Redesigning a nanobody against a HicB family antitoxin

The target, a HicB family antitoxin of a type II toxin-antitoxin system from Cyanobacteriota: MLEYKGYTAEIEVDIQAGVLHGRVRDIQDVVTFEAETAAELERKFRRCIDVYLEFCQETQQEPNRPGLQPDSKTIALKATPDLCRAADHAGKSIDSWAQDVLSEAARRSLEPFA

The starting binder, a 117-residue nanobody: QVQLVESGGGLVQAGDSLRLSCAASGRLAFAPIMGWFRQAPGKERERVASIDLIEDTIDYADSVKGRFTISRDNAKRTLYLQMNTLKPEDTAVYYCAAYPYYPDGYWGQGTQVTVSS

Here is the predicted structure of the unmutated complex.
Amino acid sequence: MLEYKGYTAEIEVDIQAGVLHGRVRDIQDVVTFEAETAAELERKFRRCIDVYLEFCQETQQEPNRPGLQPDSKTIALKATPDLCRAADHAGKSIDSWAQDVLSEAARRSLEPFA
Amino acid sequence: QVQLVESGGGLVQAGDSLRLSCAASGRLAFAPIMGWFRQAPGKERERVASIDLIEDTIDYADSVKGRFTISRDNAKRTLYLQMNTLKPEDTAVYYCAAYPYYPDGYWGQGTQVTVSS
Repeated sequence: MLEYKGYTAEIEVDIQAGVLHGRVRDIQDVVTFEAETAAELERKFRRCIDVYLEFCQETQQEPNRPGLQPDSKTIALKATPDLCRAADHAGKSIDSWAQDVLSEAARRSLEPFA
Repeated sequence: QVQLVESGGGLVQAGDSLRLSCAASGRLAFAPIMGWFRQAPGKERERVASIDLIEDTIDYADSVKGRFTISRDNAKRTLYLQMNTLKPEDTAVYYCAAYPYYPDGYWGQGTQVTVSS
């Protein structure tokens, strides 16, 4: 798994174009990169994050950080068959699916009623 | 919301110069990978010039090398295309784009450049 300065990335393989497409996870900003080989992948990812942070500084914008706060707590969930099937149906890992569902439920719980 | 708005197009004579601007509004609309593209009537959209800060490259289409210059001003969140020695074949709608080859890319509405002989 790629990690750098607290950021992680999703990687998609495009076999026909011969490239690996990366997108930084868990931030609202769109930050992407491309590598032609797996050997270059970490260098391109690190460079992408450094450019993003420098660009935010130059434009006086606060860089997005992944949704977890430094003092955030981790919860553990038992992966039941239904949870695994739901994640597979959505095309996500169980961890990614659960995070998305719980985050959405939390947002709904915090929304004021109109 | 992210918006790219092109300006500076118009009608000019062959040999003239124009400077196109692309103003980016919204958070991080001014991306590390940006470019200018154009589409003439009846033709496919083609890349004119691009800046990629991640690869640290600037690329031009062969048809504009030596005549066009892409540049960016991060403080103003503006991408520029300086077009010198314009030719009738440069007539097209010019588009500004951020991350043009990615699913999450953004495109402006375009600005018309018409070069008369």

The site spanned a target helix from Arg43 to Thr59, the loop after it, and a neighbouring loop and strand from Asp29 to Glu34. The binder's CDR1 and CDR2 faced the helix and loops, while CDR3 lay beside the strand. Numbering is sequential along each chain and follows no antibody scheme. All structures and verdicts on binding here came from computation, not measurement.

Step 1. L28R+I54W left predicted binding about the same. In CDR1, Arg28 lost leucine's contacts with target Phe55 and Gln61, only grazing Gln28 and Asp29. In CDR2, Trp54 extended isoleucine's contact with target Cys48 to Val31, Val51 and Tyr52, and the binder shifted. Gain and loss may have cancelled, and the starting design was retained.

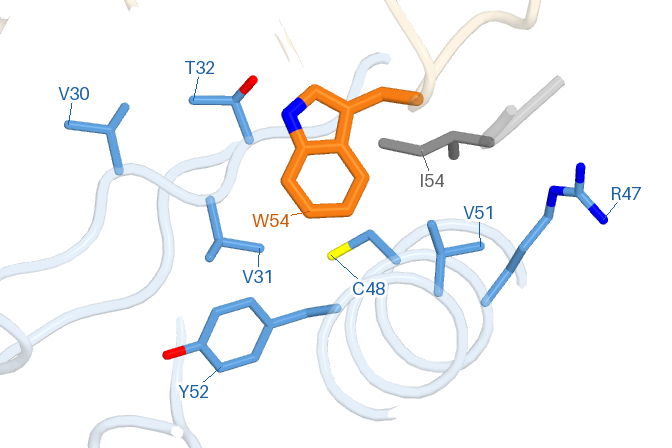
I54W, with the old side chain gray, the new one orange, and target residues including Val31, Cys48, Val51 and Tyr52 blue. The close-ups each come from a single predicted structure, whose polar contacts are dashed; only those that persist from model to model count as bonds in the text.

Step 2. L28Y+Y101G+P103Q was predicted to bind better and became the best design so far. Tyr28 lay against target Asp29 instead of Phe55, while CDR3 positions 101 and 103 made no lasting contact before or after. Binder Ile54 newly reached target Arg47, and binder Tyr102 reached Glu34. Adding glycine and removing proline may have loosened CDR3, but no substitution could be credited alone.

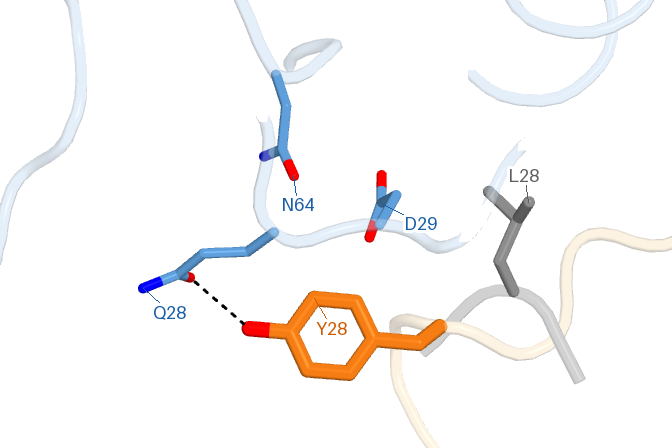
L28Y near target Gln28, Asp29 and Asn64, with the old binder overlaid on the new pose.

Step 3. R27T+F30Y+Y102L ranked lower, and the complex could not be modelled with confidence. Binder Arg27 had formed a salt bridge with target Asp29 and hydrogen bonds to Gln61 and the Glu62 backbone, which short, neutral threonine was unlikely to replace. Tyr30 added a hydroxyl where phenylalanine had met the hydrophobic patch of target Val31, Val51, Tyr52 and Phe55. Leu102 removed a ring that had touched target His21, Thr32 and Glu34.

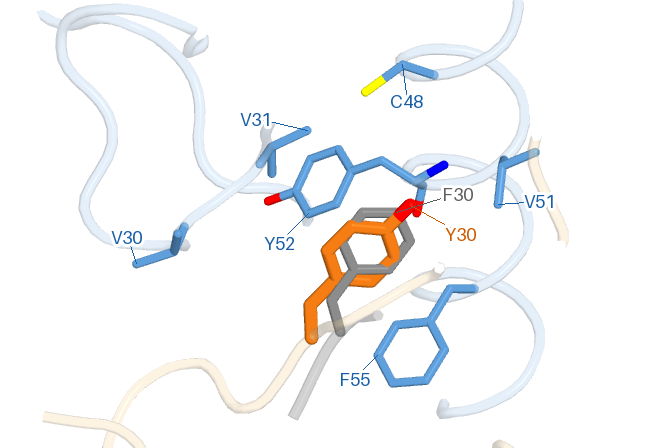
F30Y beside target Val31, Val51, Tyr52 and Phe55.

Step 4. With R27N+I54E+Y106S, predicted binding was much weaker, and no reliable placement emerged. Asn27 lacked the charge to pair with target Asp29. Glu54 put a carboxylate where isoleucine had rested against target Arg47 and Cys48, perhaps a poor exchange despite the positive charge nearby. Binder Tyr106, in CDR3, had made no lasting contact.

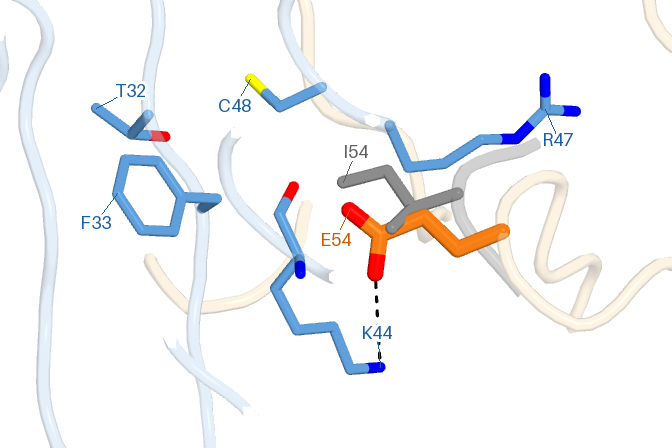
I54E near target Lys44, Arg47 and Cys48.

Step 5. Y28W+F30D+Y106F underperformed badly in silico, leaving the binder's position uncertain. Asp30 was the likeliest cause, since it offered a charge to the hydrophobic patch that binder Phe30 had covered. Trp28 also enlarged the ring beside target Asp29, while Phe106 merely dropped a hydroxyl away from the interface.

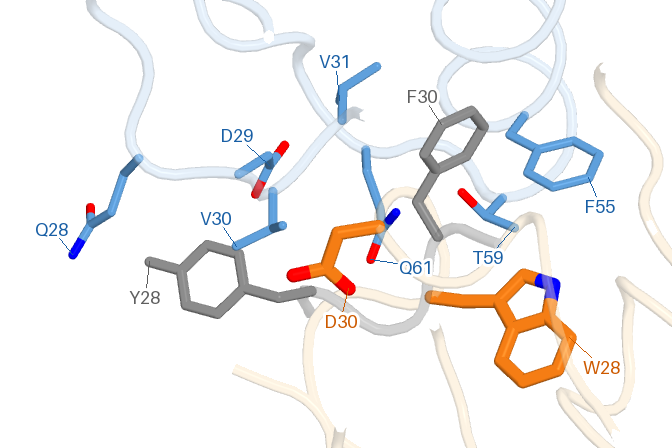
F30D and Y28W with target Asp29, Val31, Phe55 and Gln61.

Step 6. F30L+Q103Y was predicted to bind far better and became the best design so far. Leu30 kept only target Phe55 of phenylalanine's partners, but binder Tyr28 now lay against Val31, Tyr52 and Phe55, suggesting that the smaller residue had made room for it. Tyr103 brushed target Asp14 and Glu34, where glutamine had made no lasting contact. The binder's Arg27 gained a backbone hydrogen bond to target Gln61 and its framework Arg77 reached Thr59, although its Asp104 lost a salt bridge to Arg23.

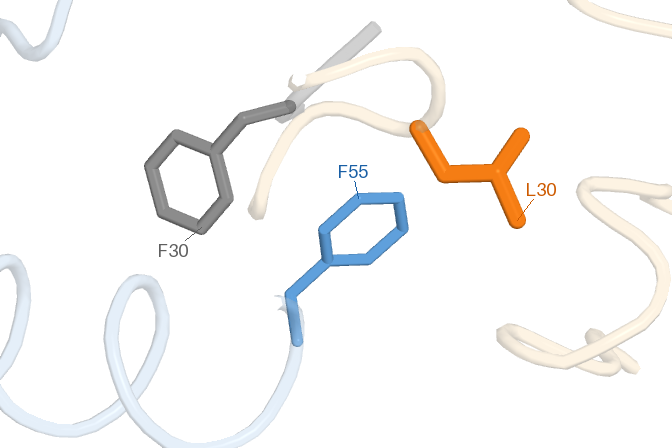
F30L beside target Phe55, with the old binder overlaid on the new pose.

Step 7. R27L+E55V ranked far lower and gave no dependable model. Binder Arg27 had paired with target Asp29, and binder Glu55, in CDR2, with Arg43 and Lys44. Hydrophobic replacements could form none of these salt bridges, which probably mattered at both ends of the helix.

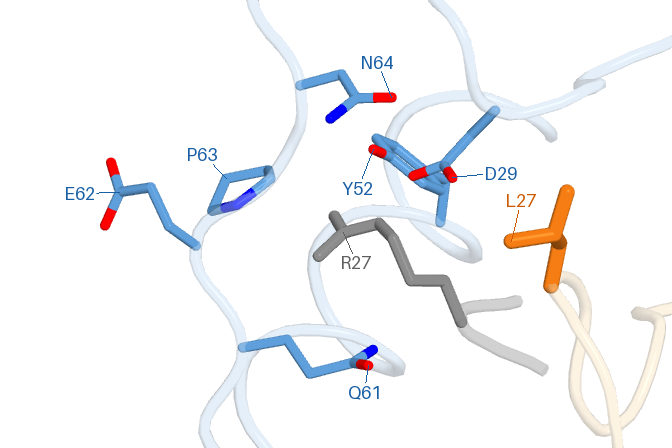
R27L near target Asp29, Gln61 and Glu62, with the variant overlaid on the earlier pose.

Step 8. For E55D+P100Y+Y102L, predicted binding was far weaker and the docking uncertain. Asp55 kept the negative charge but was one methylene shorter, perhaps too short for target Arg43 and Lys44. In CDR3, Pro100 had made no lasting contact and Tyr102 had rested against target Glu34. Their share of the loss could not be separated.

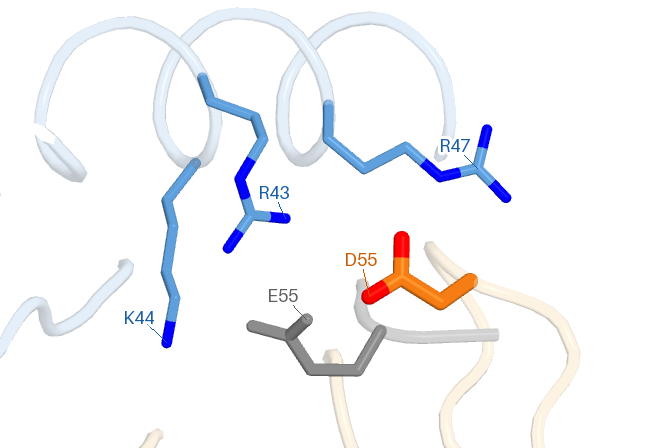
E55D near target Arg43, Lys44 and Arg47, with the variant overlaid on the earlier pose.

Step 9. L53Y+Y102I was predicted to bind much worse. In CDR2, Tyr53 preserved leucine's backbone hydrogen bond to target Arg47 and its contact with Val51. Ile102 touched target His21 instead of Glu34, and binder Pro100 gained a backbone hydrogen bond to Thr32. These modest changes did not explain so large a drop.

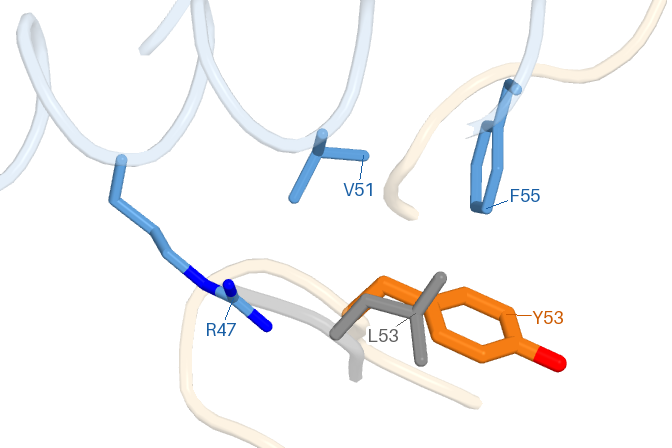
L53Y beside target Arg47, Val51 and Phe55.

Step 10. R27I+L53S+Y103N underperformed severely in silico, with no trustworthy arrangement of the chains. Ile27 could not supply arginine's salt bridge to target Asp29. Ser53 could in principle keep the backbone bond to target Arg47 but offered little hydrophobic surface to Val51. Asn103 replaced a ring that had only grazed the target.

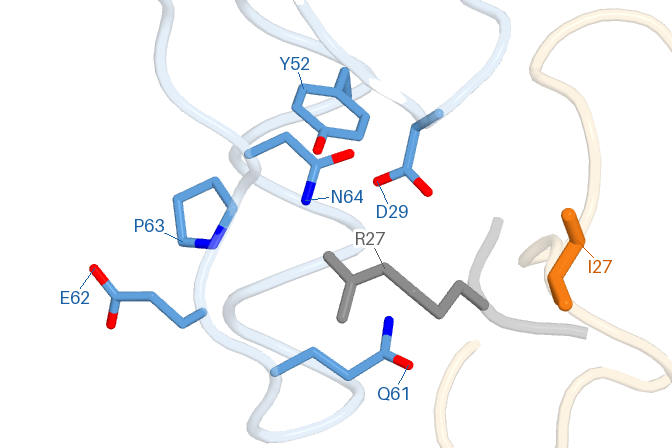
R27I near target Asp29, Gln61 and Glu62, with the variant overlaid on the earlier pose.

Step 11. Y28V+I54T+Y102T ranked far lower, and its binding mode was unresolved. All three side chains shrank. Binder Tyr28 had covered the hydrophobic patch, Ile54 had nestled against target Lys44, Arg47 and Cys48, and Tyr102 had met Glu34. Lost nonpolar surface was a plausible cause.

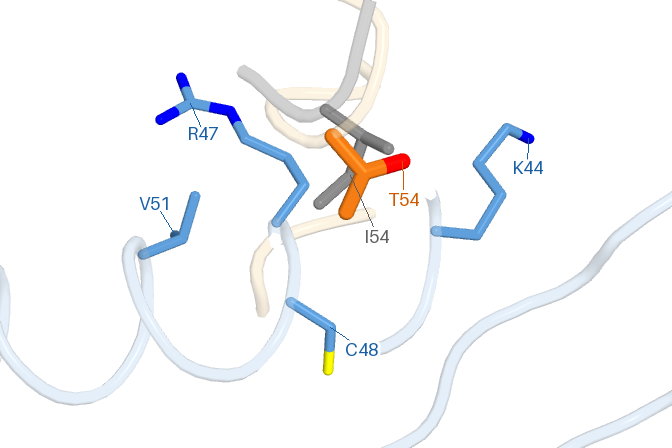
I54T beside target Lys44, Arg47, Cys48 and Val51.

Step 12. With A29R+L30F, predicted binding was much weaker. In CDR1, Arg29 grazed target Gln28, Asp29, Val30 and Phe55, where alanine had grazed only Phe55. Phe30 reclaimed the hydrophobic patch and the binder shifted: its Tyr28 left target Val31 and gained Thr59 and Gln61, while its Arg27 lost the backbone bond to Gln61. The two rings apparently competed for one patch, consistent with step 6, though Arg29 may have contributed.

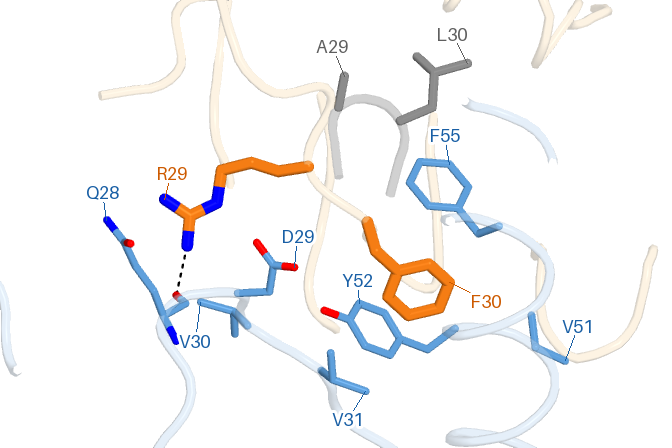
L30F and A29R near target Asp29, Val31, Tyr52 and Phe55, with the old binder overlaid on the new pose.

Step 13. Y28D+E55D+Y103G was predicted to bind far worse and could not be placed reliably. Asp28 brought a charge to the hydrophobic patch, close to the like-charged target Asp29. Asp55 again shortened the partner of target Arg43 and Lys44, and Gly103 removed a lightly engaged ring.

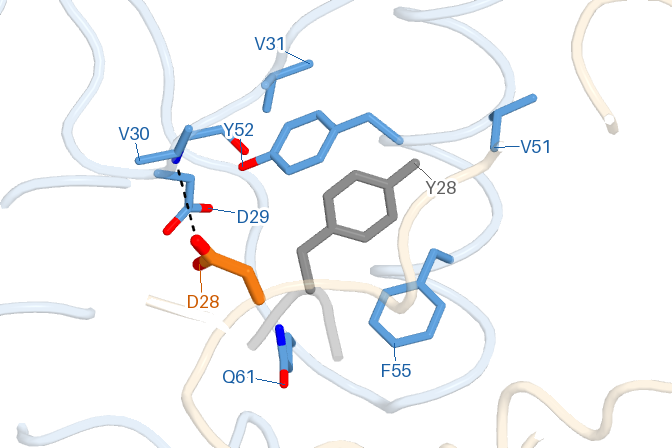
Y28D among target Asp29, Val31, Tyr52 and Phe55.

Step 14. R27N+Y99V ranked lower. Asn27 kept the backbone hydrogen bond to target Gln61 but lost arginine's links to Asp29 and Glu62. In CDR3, Val99 lost tyrosine's hydrogen bond to the target Thr32 backbone. Binder Tyr102 gained target His21, which evidently did not compensate. Because Asn27 still allowed a defined complex here, it probably did not cause the collapse in step 4 unaided.

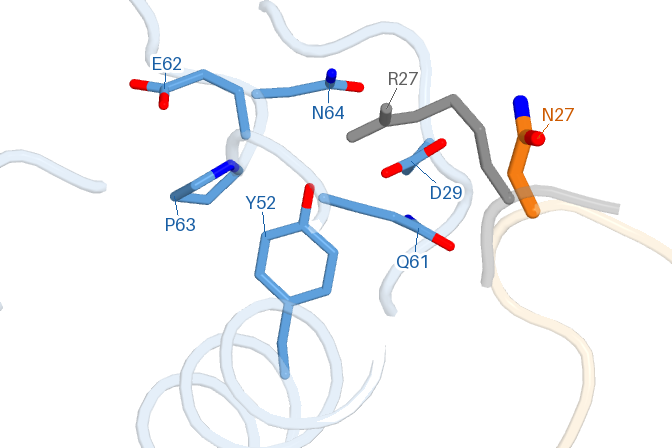
R27N near target Asp29, Gln61 and Glu62.

Step 15. R27F+Y28K underperformed heavily in silico and yielded no credible complex. The pair put a ring where arginine had served target Asp29 and the Glu62 backbone, and a charge where tyrosine had covered Val31, Tyr52 and Phe55. Each position seemed to have received the chemistry suited to its neighbour.

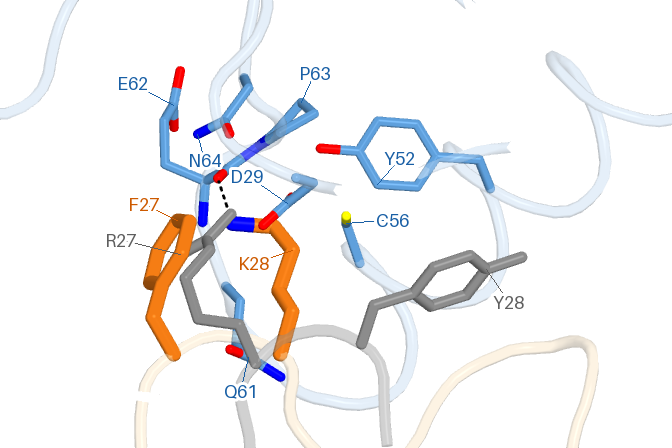
Y28K and R27F near target Asp29, Tyr52, Gln61 and Glu62.

Step 16. Y99R+P100Y+Y102L was predicted to bind better and became the best design so far. Arg99 lost tyrosine's hydrogen bond to target Thr32, but Tyr100 bonded to that residue through its backbone, as the previous design's proline had not. Leu102 kept the contact with target Glu34 and added a backbone hydrogen bond, so CDR3 appeared to sit more closely along the strand. Two of these substitutions had appeared in step 8, casting suspicion on E55D there, although Arg99 might also have been needed to accommodate them.

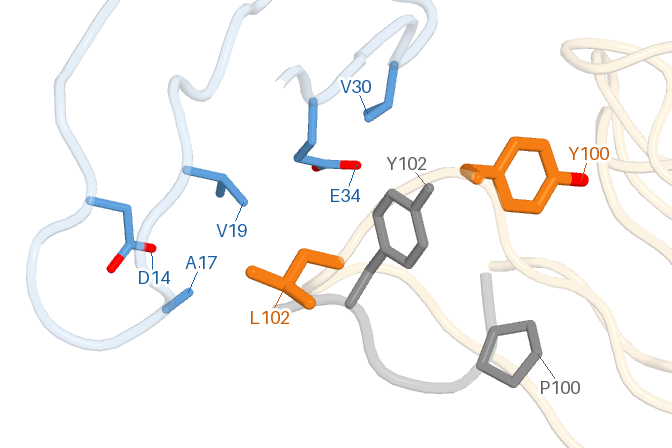
Y102L and P100Y near target Asp14, Val19, Val30 and Glu34.

Step 17. For P32L+I54T+Y100I, predicted binding was far weaker, with the binder's placement in doubt. Leu32 replaced a rigid CDR1 proline that had rested against target Val51, and Thr54 again made the contact with Lys44, Arg47 and Cys48 smaller and more polar. Branched Ile100 may have disturbed the backbone bond to target Thr32.

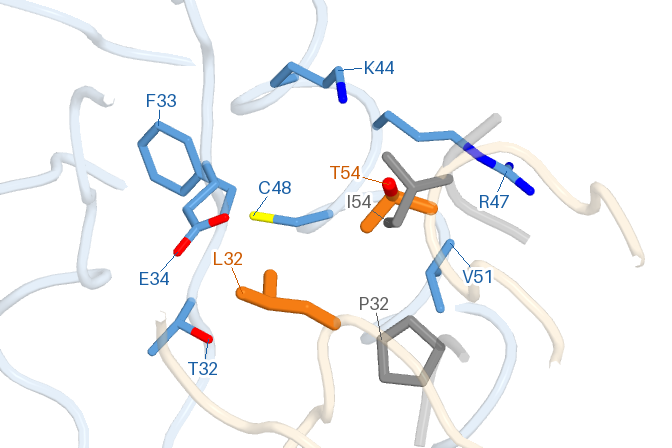
I54T and P32L near target Lys44, Arg47, Cys48 and Val51.

Step 18. I54R+G101F+D104E ranked far lower and produced no convincing model. Arg54 set a positive charge beside target Lys44 and Arg47, where repulsion was likely. Phe101 added bulk where glycine had skimmed target Thr32 and Glu34, and Glu104 lengthened a side chain that had touched Val30.

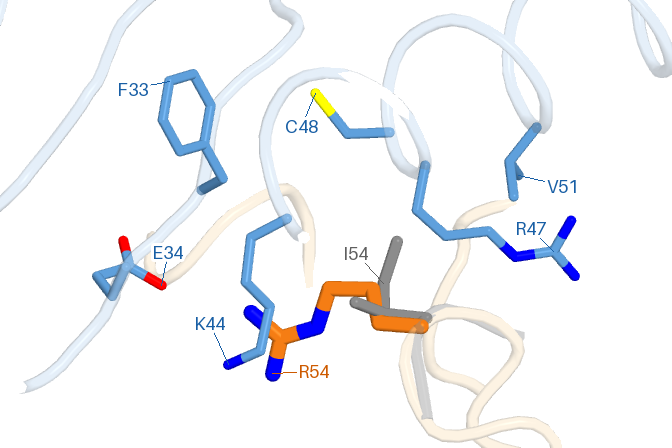
I54R near target Lys44, Arg47 and Cys48, with the variant overlaid on the earlier pose.

The best design overall came from step 16 and carried forward only the substitutions of steps 2, 6 and 16: QVQLVESGGGLVQAGDSLRLSCAASGRYALAPIMGWFRQAPGKERERVASIDLIEDTIDYADSVKGRFTISRDNAKRTLYLQMNTLKPEDTAVYYCAARYGLYDGYWGQGTQVTVSS

It differed from the start by L28Y+F30L+Y99R+P100Y+Y101G+Y102L+P103Y, had a confidently modelled interface and was predicted to bind far better.

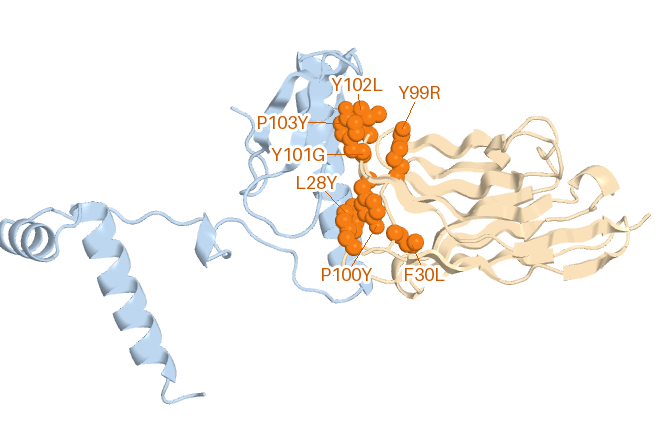
The final complex, with the target pale blue, the binder pale orange and side chains that differ from the start as orange spheres.

Since every step combined substitutions, preferences at single positions remained inferences. The predictions favored a hydrophobic centre on the binder, with Tyr28 covering target Val31, Tyr52 and Phe55, a smaller Leu30 beside it, and Pro32 and Leu53 against target Val51. Position 54 suited a sizeable nonpolar side chain, with isoleucine retained and tryptophan tolerated in one pairing. Long charged residues flanked this centre: binder Arg27 for target Asp29 and the Glu62 backbone, and binder Glu55 for target Arg43 and Lys44. In CDR3, the predictions favored Tyr100 and Leu102 making backbone hydrogen bonds to target Thr32 and Glu34, with glycine between them and Tyr103 hydrogen bonding to target Asp14. They argued against replacing binder Arg27, shortening or neutralizing Glu55, putting charges at 28, 30 or 54, shrinking 54 to threonine, and crowding Tyr28 with a second ring at 30.